The target is a spore germination protein from Bacillales.

Target sequence: MNKWHEKDLDYIALGDSLTVGTGVPFWQQGFAERYLVESRRVLCRPVRFYKFAKNGATAGEILEISKSPCVEKAIREADIITITAGGNDLIRAARLFLQTKEIGILNKALKECTVNISALLTHIDALIAECEGPYIIRMINLYNPFSGTPQADSGVQKFNQHINSFSSYKNVKVADIYSVFKGREKELLSEDGIHPNARGYSLMEKTVSALGYSPLA

Starting nanobody, numbered sequentially along the chain: QVQLVETGGGSVQAGDSLTLSCAASERISDFDNMGWYRQVPGKEREPVAALLIYNNRPNYADSVEGRFTISRDNAKNTMYLRMSSLKPEDTAVYYCAARPNYVDVEKYIYWGQGTQVTVSS

This is the structural model for those sequences.
Amino acid sequence: MNKWHEKDLDYIALGDSLTVGTGVPFWQQGFAERYLVESRRVLCRPVRFYKFAKNGATAGEILEISKSPCVEKAIREADIITITAGGNDLIRAARLFLQTKEIGILNKALKECTVNISALLTHIDALIAECEGPYIIRMINLYNPFSGTPQADSGVQKFNQHINSFSSYKNVKVADIYSVFKGREKELLSEDGIHPNARGYSLMEKTVSALGYSPLA
Amino acid sequence: QVQLVETGGGSVQAGDSLTLSCAASERISDFDNMGWYRQVPGKEREPVAALLIYNNRPNYADSVEGRFTISRDNAKNTMYLRMSSLKPEDTAVYYCAARPNYVDVEKYIYWGQGTQVTVSS
């Protein structure tokens, strides 16, 4: 590497409880901290880390977080962005569906969630394009914590079709944690059956890292 | 800014019990995770216990499991560490730590100032 081009990189982690690292004690890092460590190792450069995340946040709430001046400044300077969003939207909708049996609730939640995630990516793209240079955006799709329910799995797969389609955006790749968690929920989820345990967060990080770092490296 | 204040440290004999308190400037429900680390001079801080706030699930380091109990009192914004069957090896400065539900800056974990626990043979 040419020392004349060496500079600190910025990693911005945006999201919900999965980005916060909920489900493990704070000495057992979530996926974002693990990805930071691996990014420093692979890129052989200092990486500054900024986390903007809220437990229980919907895609709409994450969109609103991204519009605050502090977060917008961080996005403009980002070289790496990870995004977790939509899980709380679908969990809330699934619970209400089970109470009411109205399929329209699931369809409405999917539509609203996809509109908000699209708006989030449009917002990020506009801000990060203001600064020249390579960058990467890594989205994480959704595992299904309710594997014994065919309706829930169908909803998660529809959501993931939408999330996976964002790989068509410039410098966006999607980590497929749905596939790597399927059939391993007892091993990878914490005792609440919803949030990952330490092994689950490690596997999330490895799945994101496996997407590589082009065009950064 | 979150403030954490530890109390309850002191000197005791091996086999005794001691309870540490950590008073928080915010509601316990505003945290994702609260817990305790300890540090022996010349060594790195090591984890002791943590409480996952959202489901009230405790986690313990192997060295203290079965002897220590972490708990909380939401009305007092206070977390506790009840330490039983204390050993000389438990002698350390004990630090309260907390991670908030909403992380919007560089600081992810807040730390207390520490309280000394000394266990004599």

All structures and binding outcomes described here come from computational prediction, not from measurement.

Step 1. Would Y108->D, in the binder's CDR3, help or hurt the interaction with the target?

Prediction: Help. Y108 rests against target F49, whereas aspartate gives up that contact and forms a salt bridge with target K51. The new charge pair appears to outweigh both the lost packing and the nearby negative charge of target E33. This design becomes the incumbent, the best so far and the base for further edits.

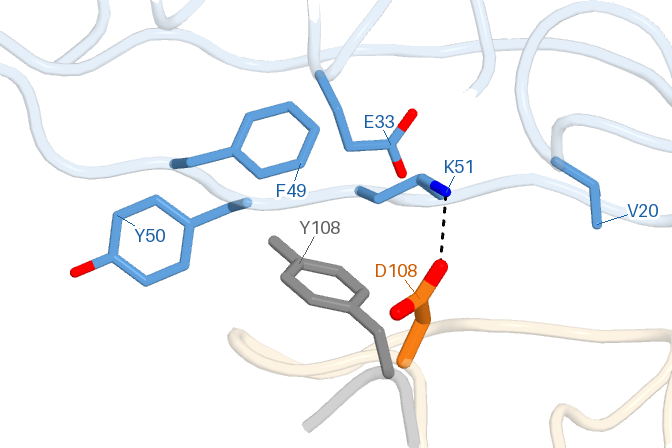
Binder Y108->D near target E33, F49 and K51, with the old side chain gray, the new one orange and target residues blue. Only one of the repeated predictions is pictured each time, with dashes for its possible hydrogen bonds; the discussion ignores those that don't recur across predictions.

Step 2. Does V103->I, in CDR3, reduce the binder's predicted affinity?

Prediction: No, modelled affinity increases, and the edit is kept. Like valine, isoleucine touches target K51 and makes a backbone-to-backbone hydrogen bond with target A53. One carbon larger, it also reaches target V20, probably filling a small hydrophobic gap without disturbing the backbone pairing.

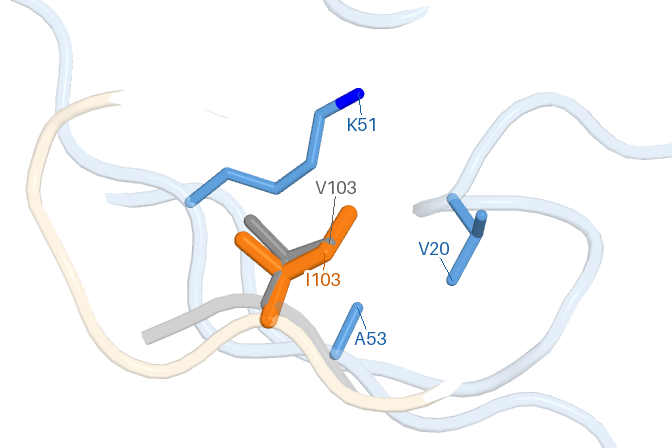
Binder V103->I with target V20, K51 and A53.

Step 3. Should L52->F, in CDR2, go into the affinity-maturation round?

Prediction: No; it is expected to undermine binding, so the incumbent stands. Both side chains lie against target G23, V24 and P25, but the surrounding contacts shift. Binder N33 loses its hydrogen bond to the target V24 backbone, and binder A50 and N59 lose target P25. New contacts from binder A50 to target F26 and from binder R99 to the V24 backbone apparently do not compensate.

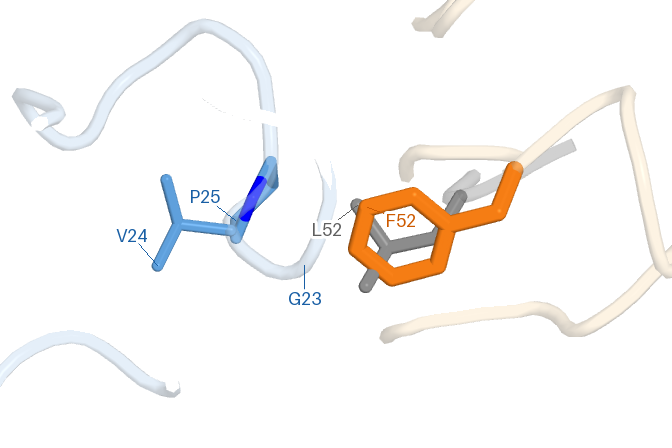
Binder L52->F with target G23, V24 and P25.

Step 4. Suppose A50->I were introduced into CDR2. What would happen to binding?

Prediction: It is expected to weaken greatly, and A50 stays. The alanine sits against target P25 and W27. With isoleucine, the binder cannot be placed reliably on the target, so there are no new contacts to interpret. A branched side chain may simply be too bulky here.

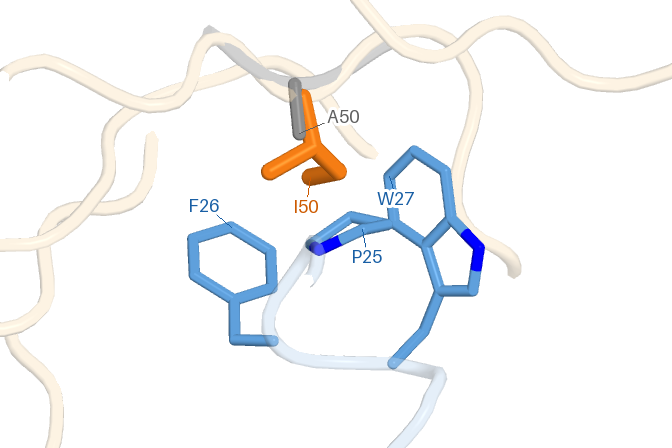
Binder A50->I, overlaid on the earlier design's pose, with target P25, F26 and W27.

Step 5. True or false: with N59->E in CDR2, the binder is predicted to bind less well than the incumbent.

Prediction: False; computed binding is about the same, and the edit is not adopted. Either residue leans on target P25 and W27. The added charge finds no partner, which may explain why it brings no gain.

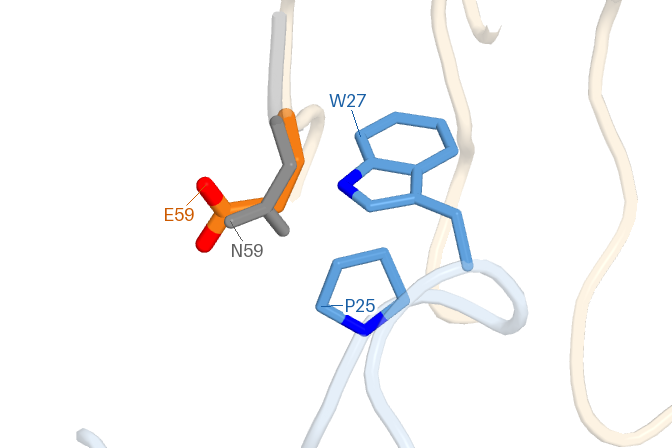
Binder N59->E beside target P25 and W27.

Step 6. Does A98->M, in CDR3, do anything to binding at all?

Prediction: Yes, it weakens modelled binding, so alanine remains. A98 only grazes target F26, and methionine makes no lasting contact with the target. The contacts do not explain the loss, though the longer side chain might disturb the base of the binder's own loop.

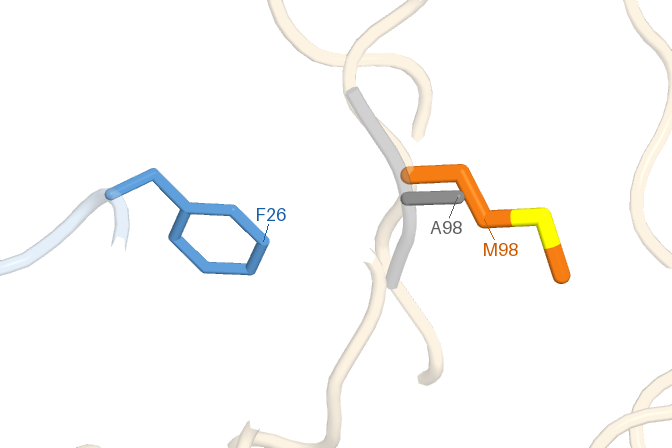
Binder A98->M with target F26.

Step 7. Would L52->G, in CDR2, help or hurt the interaction?

Prediction: Hurt, so the incumbent keeps L52. Glycine gives up leucine's contacts with target G23, V24 and P25. Elsewhere, binder A50 loses target P25, while binder R99 trades a hydrogen bond to the backbone of target V20 for one to V24 and is no longer near target K51. Glycine's flexibility may unsettle CDR2 and its neighbours.

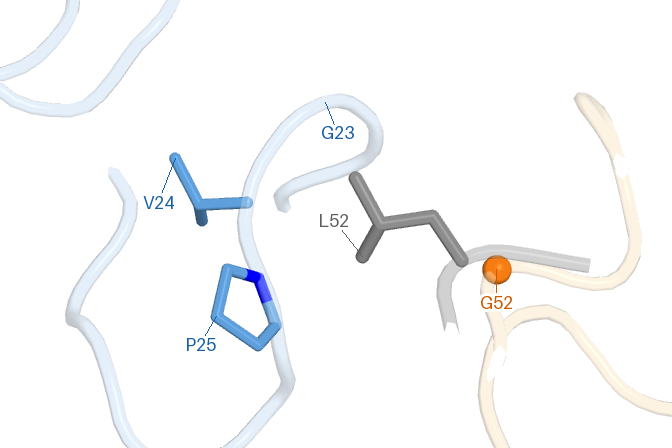
Binder L52->G with target G23, V24 and P25.

Step 8. Does N33->Q, in CDR1, lower the predicted affinity for the target?

Prediction: No, computed affinity rises, and Q33 joins the incumbent. Both amides hydrogen-bond to the backbone of target V24 and F26 and rest against P25 and F26. The only other difference is that binder A50 loses target P25, so the contacts leave the gain unexplained. The longer side chain might reach the same partners with less strain.

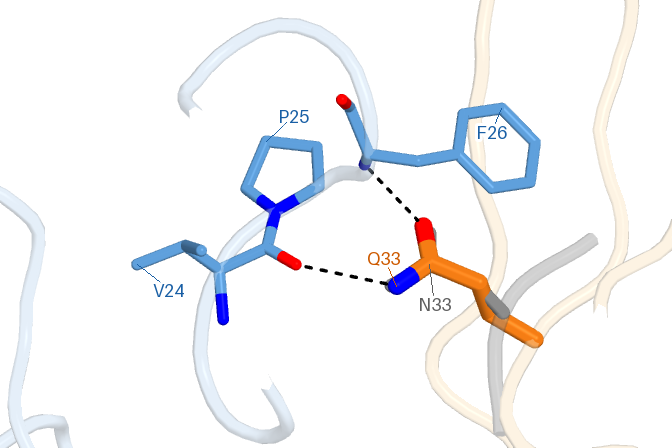
Binder N33->Q with target V24, P25 and F26.

Step 9. With Q33 now in the binder, should L52->F go into the affinity-maturation round?

Prediction: Optional; modelled binding seems unaffected, and L52 is retained. Leucine now touches only target G23, while phenylalanine also covers V24 and P25. The neighbouring contacts lost in step 3 are not a cost this time, which suggests that the ring's effect depends on binder residue 33.

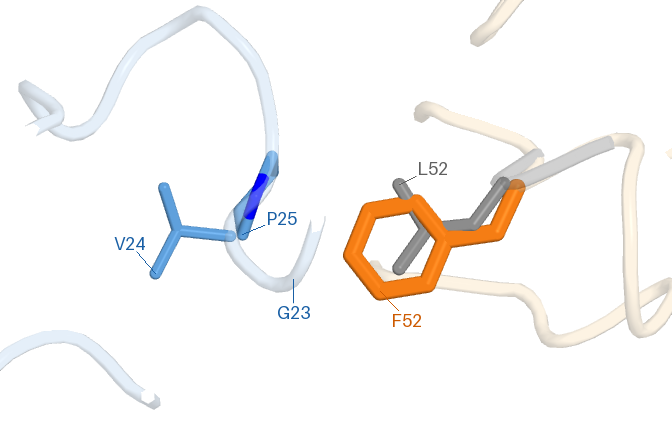
L52->F in the Q33 binder, with target G23, V24 and P25.

Step 10. Suppose CDR3 carried R99->I. How would binding respond?

Prediction: It is expected to weaken, so R99 stays. Arginine hydrogen-bonds to the backbone of target V20 and G21 and lies against V20 and F26. Isoleucine keeps only the F26 contact. Binder A97 also loses target F26, and binder D108 loses its salt bridge to target K51. Arginine's network seems worth the price of placing a positive charge near that lysine.

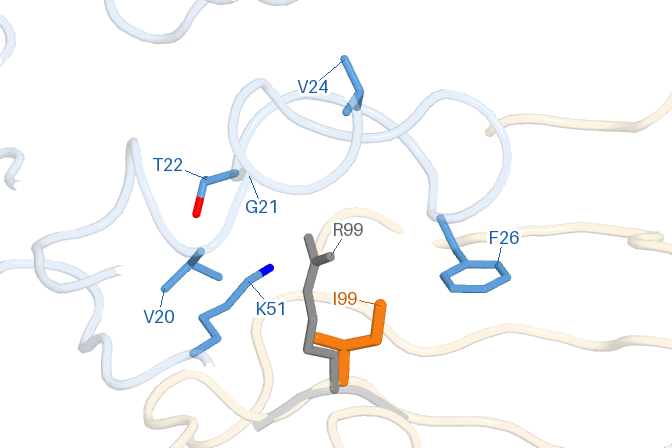
Binder R99->I with target V20, G21, F26 and K51.

Step 11. True or false: with L52->A in CDR2, predicted binding falls below the incumbent's.

Prediction: False; it is modelled to bind about as well, and the incumbent is unchanged. Alanine loses leucine's contact with target G23, while binder A50 picks up target F26. A large side chain seems dispensable here. Glycine fared worse, but it was tried before Q33 arrived, so the two are not directly comparable.

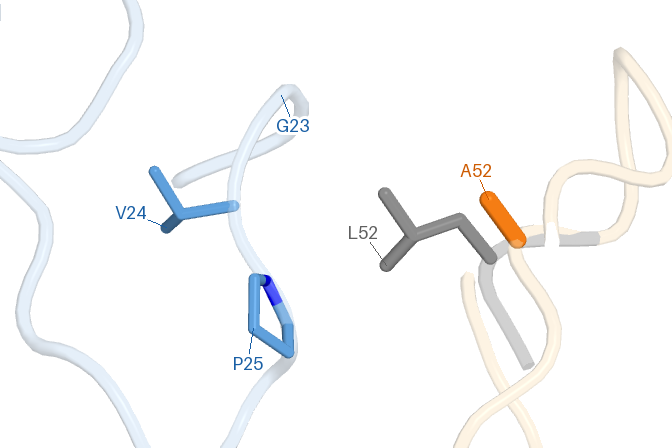
Binder L52->A with target G23, V24 and P25.

Step 12. Does E106->D, in CDR3, make any difference to binding?

Prediction: Not really, it is computed to be neutral, and E106 stays. Both acids sit against target Y50 without forming a salt bridge, so this contact appears to tolerate a shorter side chain.

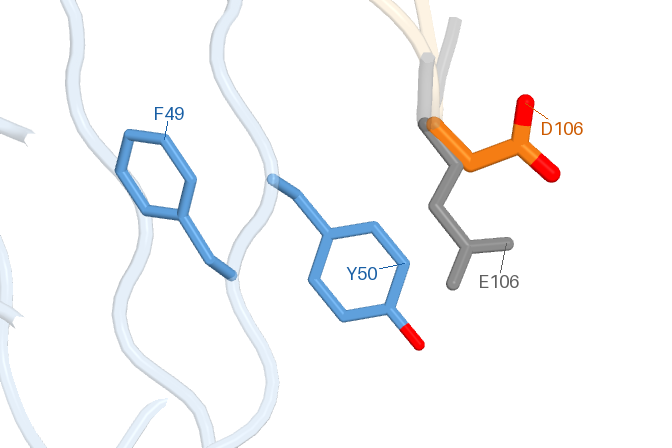
Binder E106->D near target F49 and Y50.

Step 13. Would Y102->A, in CDR3, help or hurt the interaction?

Prediction: Neither, really, and the incumbent keeps Y102. Tyrosine meets target K54 and I65, while alanine reaches only K54. The ring and its contact with I65 apparently contribute little.

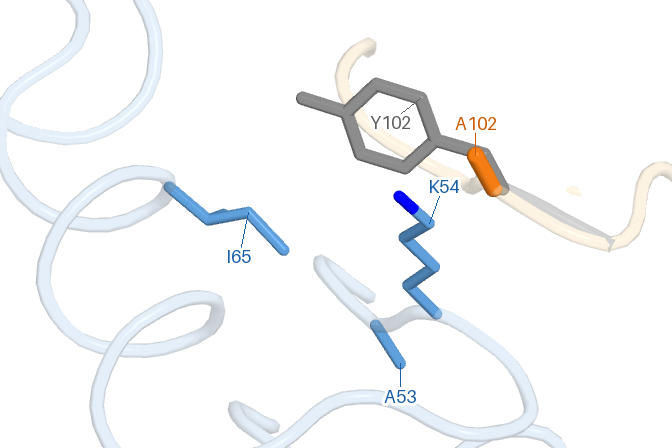
Binder Y102->A with target A53, K54 and I65.

Step 14. Does I103->Y, in CDR3, reduce the binder's predicted affinity?

Prediction: Yes, modelled affinity drops sharply, and the edit is discarded. Tyrosine still touches target K51 but loses target V20 and the backbone hydrogen bond with A53. Binder R99 also loses its packing against V20, and binder E106 leaves target Y50. A space that suits isoleucine is probably too small for the ring, which would push the loop out of place.

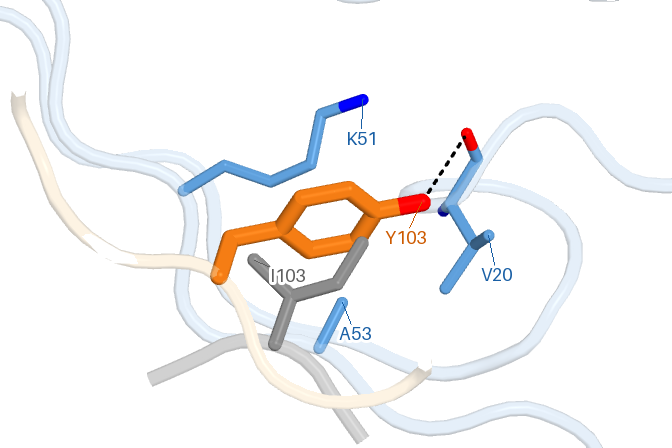
Binder I103->Y with target V20, K51 and A53.

Step 15. Does D32->F, in CDR1, belong in the affinity-maturation round?

Prediction: No; it is expected to undermine binding severely, so D32 remains. Aspartate touches target V20 and hydrogen-bonds to target T22 and N55. The variant has no trustworthy bound position, so the cause is uncertain, but a phenyl ring is bulkier and cannot accept those hydrogen bonds.

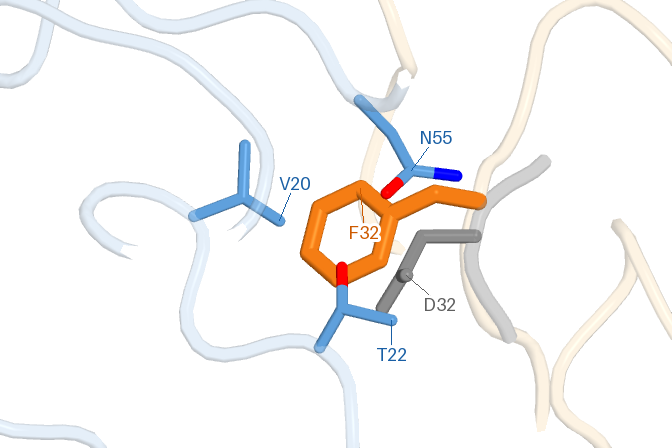
Binder D32->F with target V20, T22 and N55.

Step 16. Suppose D32->A were introduced instead. What would happen to binding?

Prediction: It is expected to be far weaker, and D32 again stays. Alanine only brushes target V20 and N55, and both hydrogen bonds disappear. Binder R99 also loses its packing against target V20 and its bond to the G21 backbone. Since a small and a large replacement both fare badly, the missing carboxylate is the likely common cause.

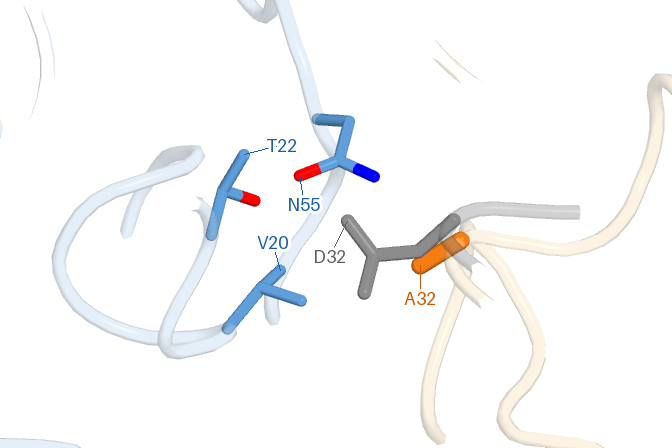
Binder D32->A with target V20, T22 and N55.

Step 17. True or false: with V105->G in CDR3, the binder no longer matches the incumbent's predicted binding strength.

Prediction: False; it is computed to bind better, and the edit is kept. Valine only skims target K51 and F52, whereas glycine forms a backbone-to-backbone hydrogen bond with K51. Removing the side chain probably lets the loop bend closer to the target strand.

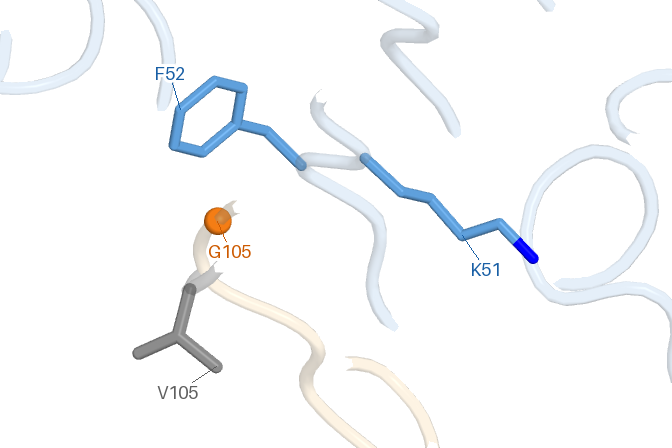
Binder V105->G with target K51 and F52.

The best design overall carries N33->Q, V103->I, V105->G and Y108->D. It is predicted to bind far better than the starting nanobody, and its interface is modelled with confidence.

Final sequence: QVQLVETGGGSVQAGDSLTLSCAASERISDFDQMGWYRQVPGKEREPVAALLIYNNRPNYADSVEGRFTISRDNAKNTMYLRMSSLKPEDTAVYYCAARPNYIDGEKDIYWGQGTQVTVSS

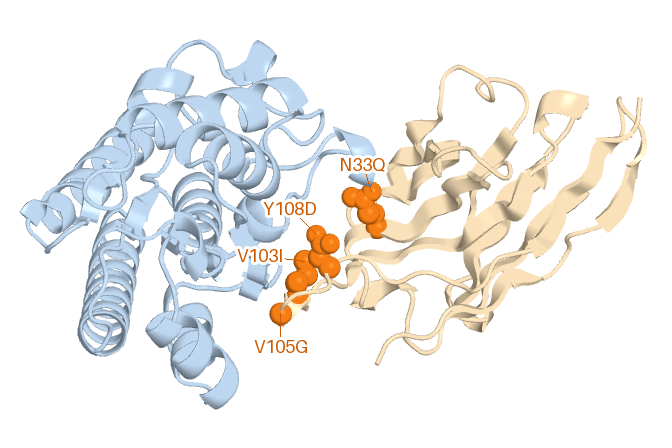
The whole final complex, with the target pale blue, the binder pale orange and the side chains that differ from the start as orange spheres.

The predictions favor a binder that hydrogen-bonds extensively to the target's backbone. Along target V20 to F26, they favor glutamine at binder position 33 and arginine at 99, with aspartate at 32 linking target T22 and N55. Along the target strand bearing K51 and A53, they favor isoleucine at binder position 103 to reach target V20, glycine at 105 for backbone pairing, and aspartate at 108 to meet the charge of K51.

Target F26 and W27 are covered by binder residues that include Y37, P47, A50, A97 and I109. Binder Y54, R57 and N101 make polar contacts with target D192, E191 and N55, respectively. Of these binder positions, only 50 is tested by an edit. The replacements tried at 59, 102 and 106 make little predicted difference, as do alanine and phenylalanine at 52 once Q33 is present.

The predictions argue against nonpolar replacements for binder D32 or R99, added bulk at A50 or A98, a large ring at 103 and, at least alongside N33, glycine or phenylalanine at 52.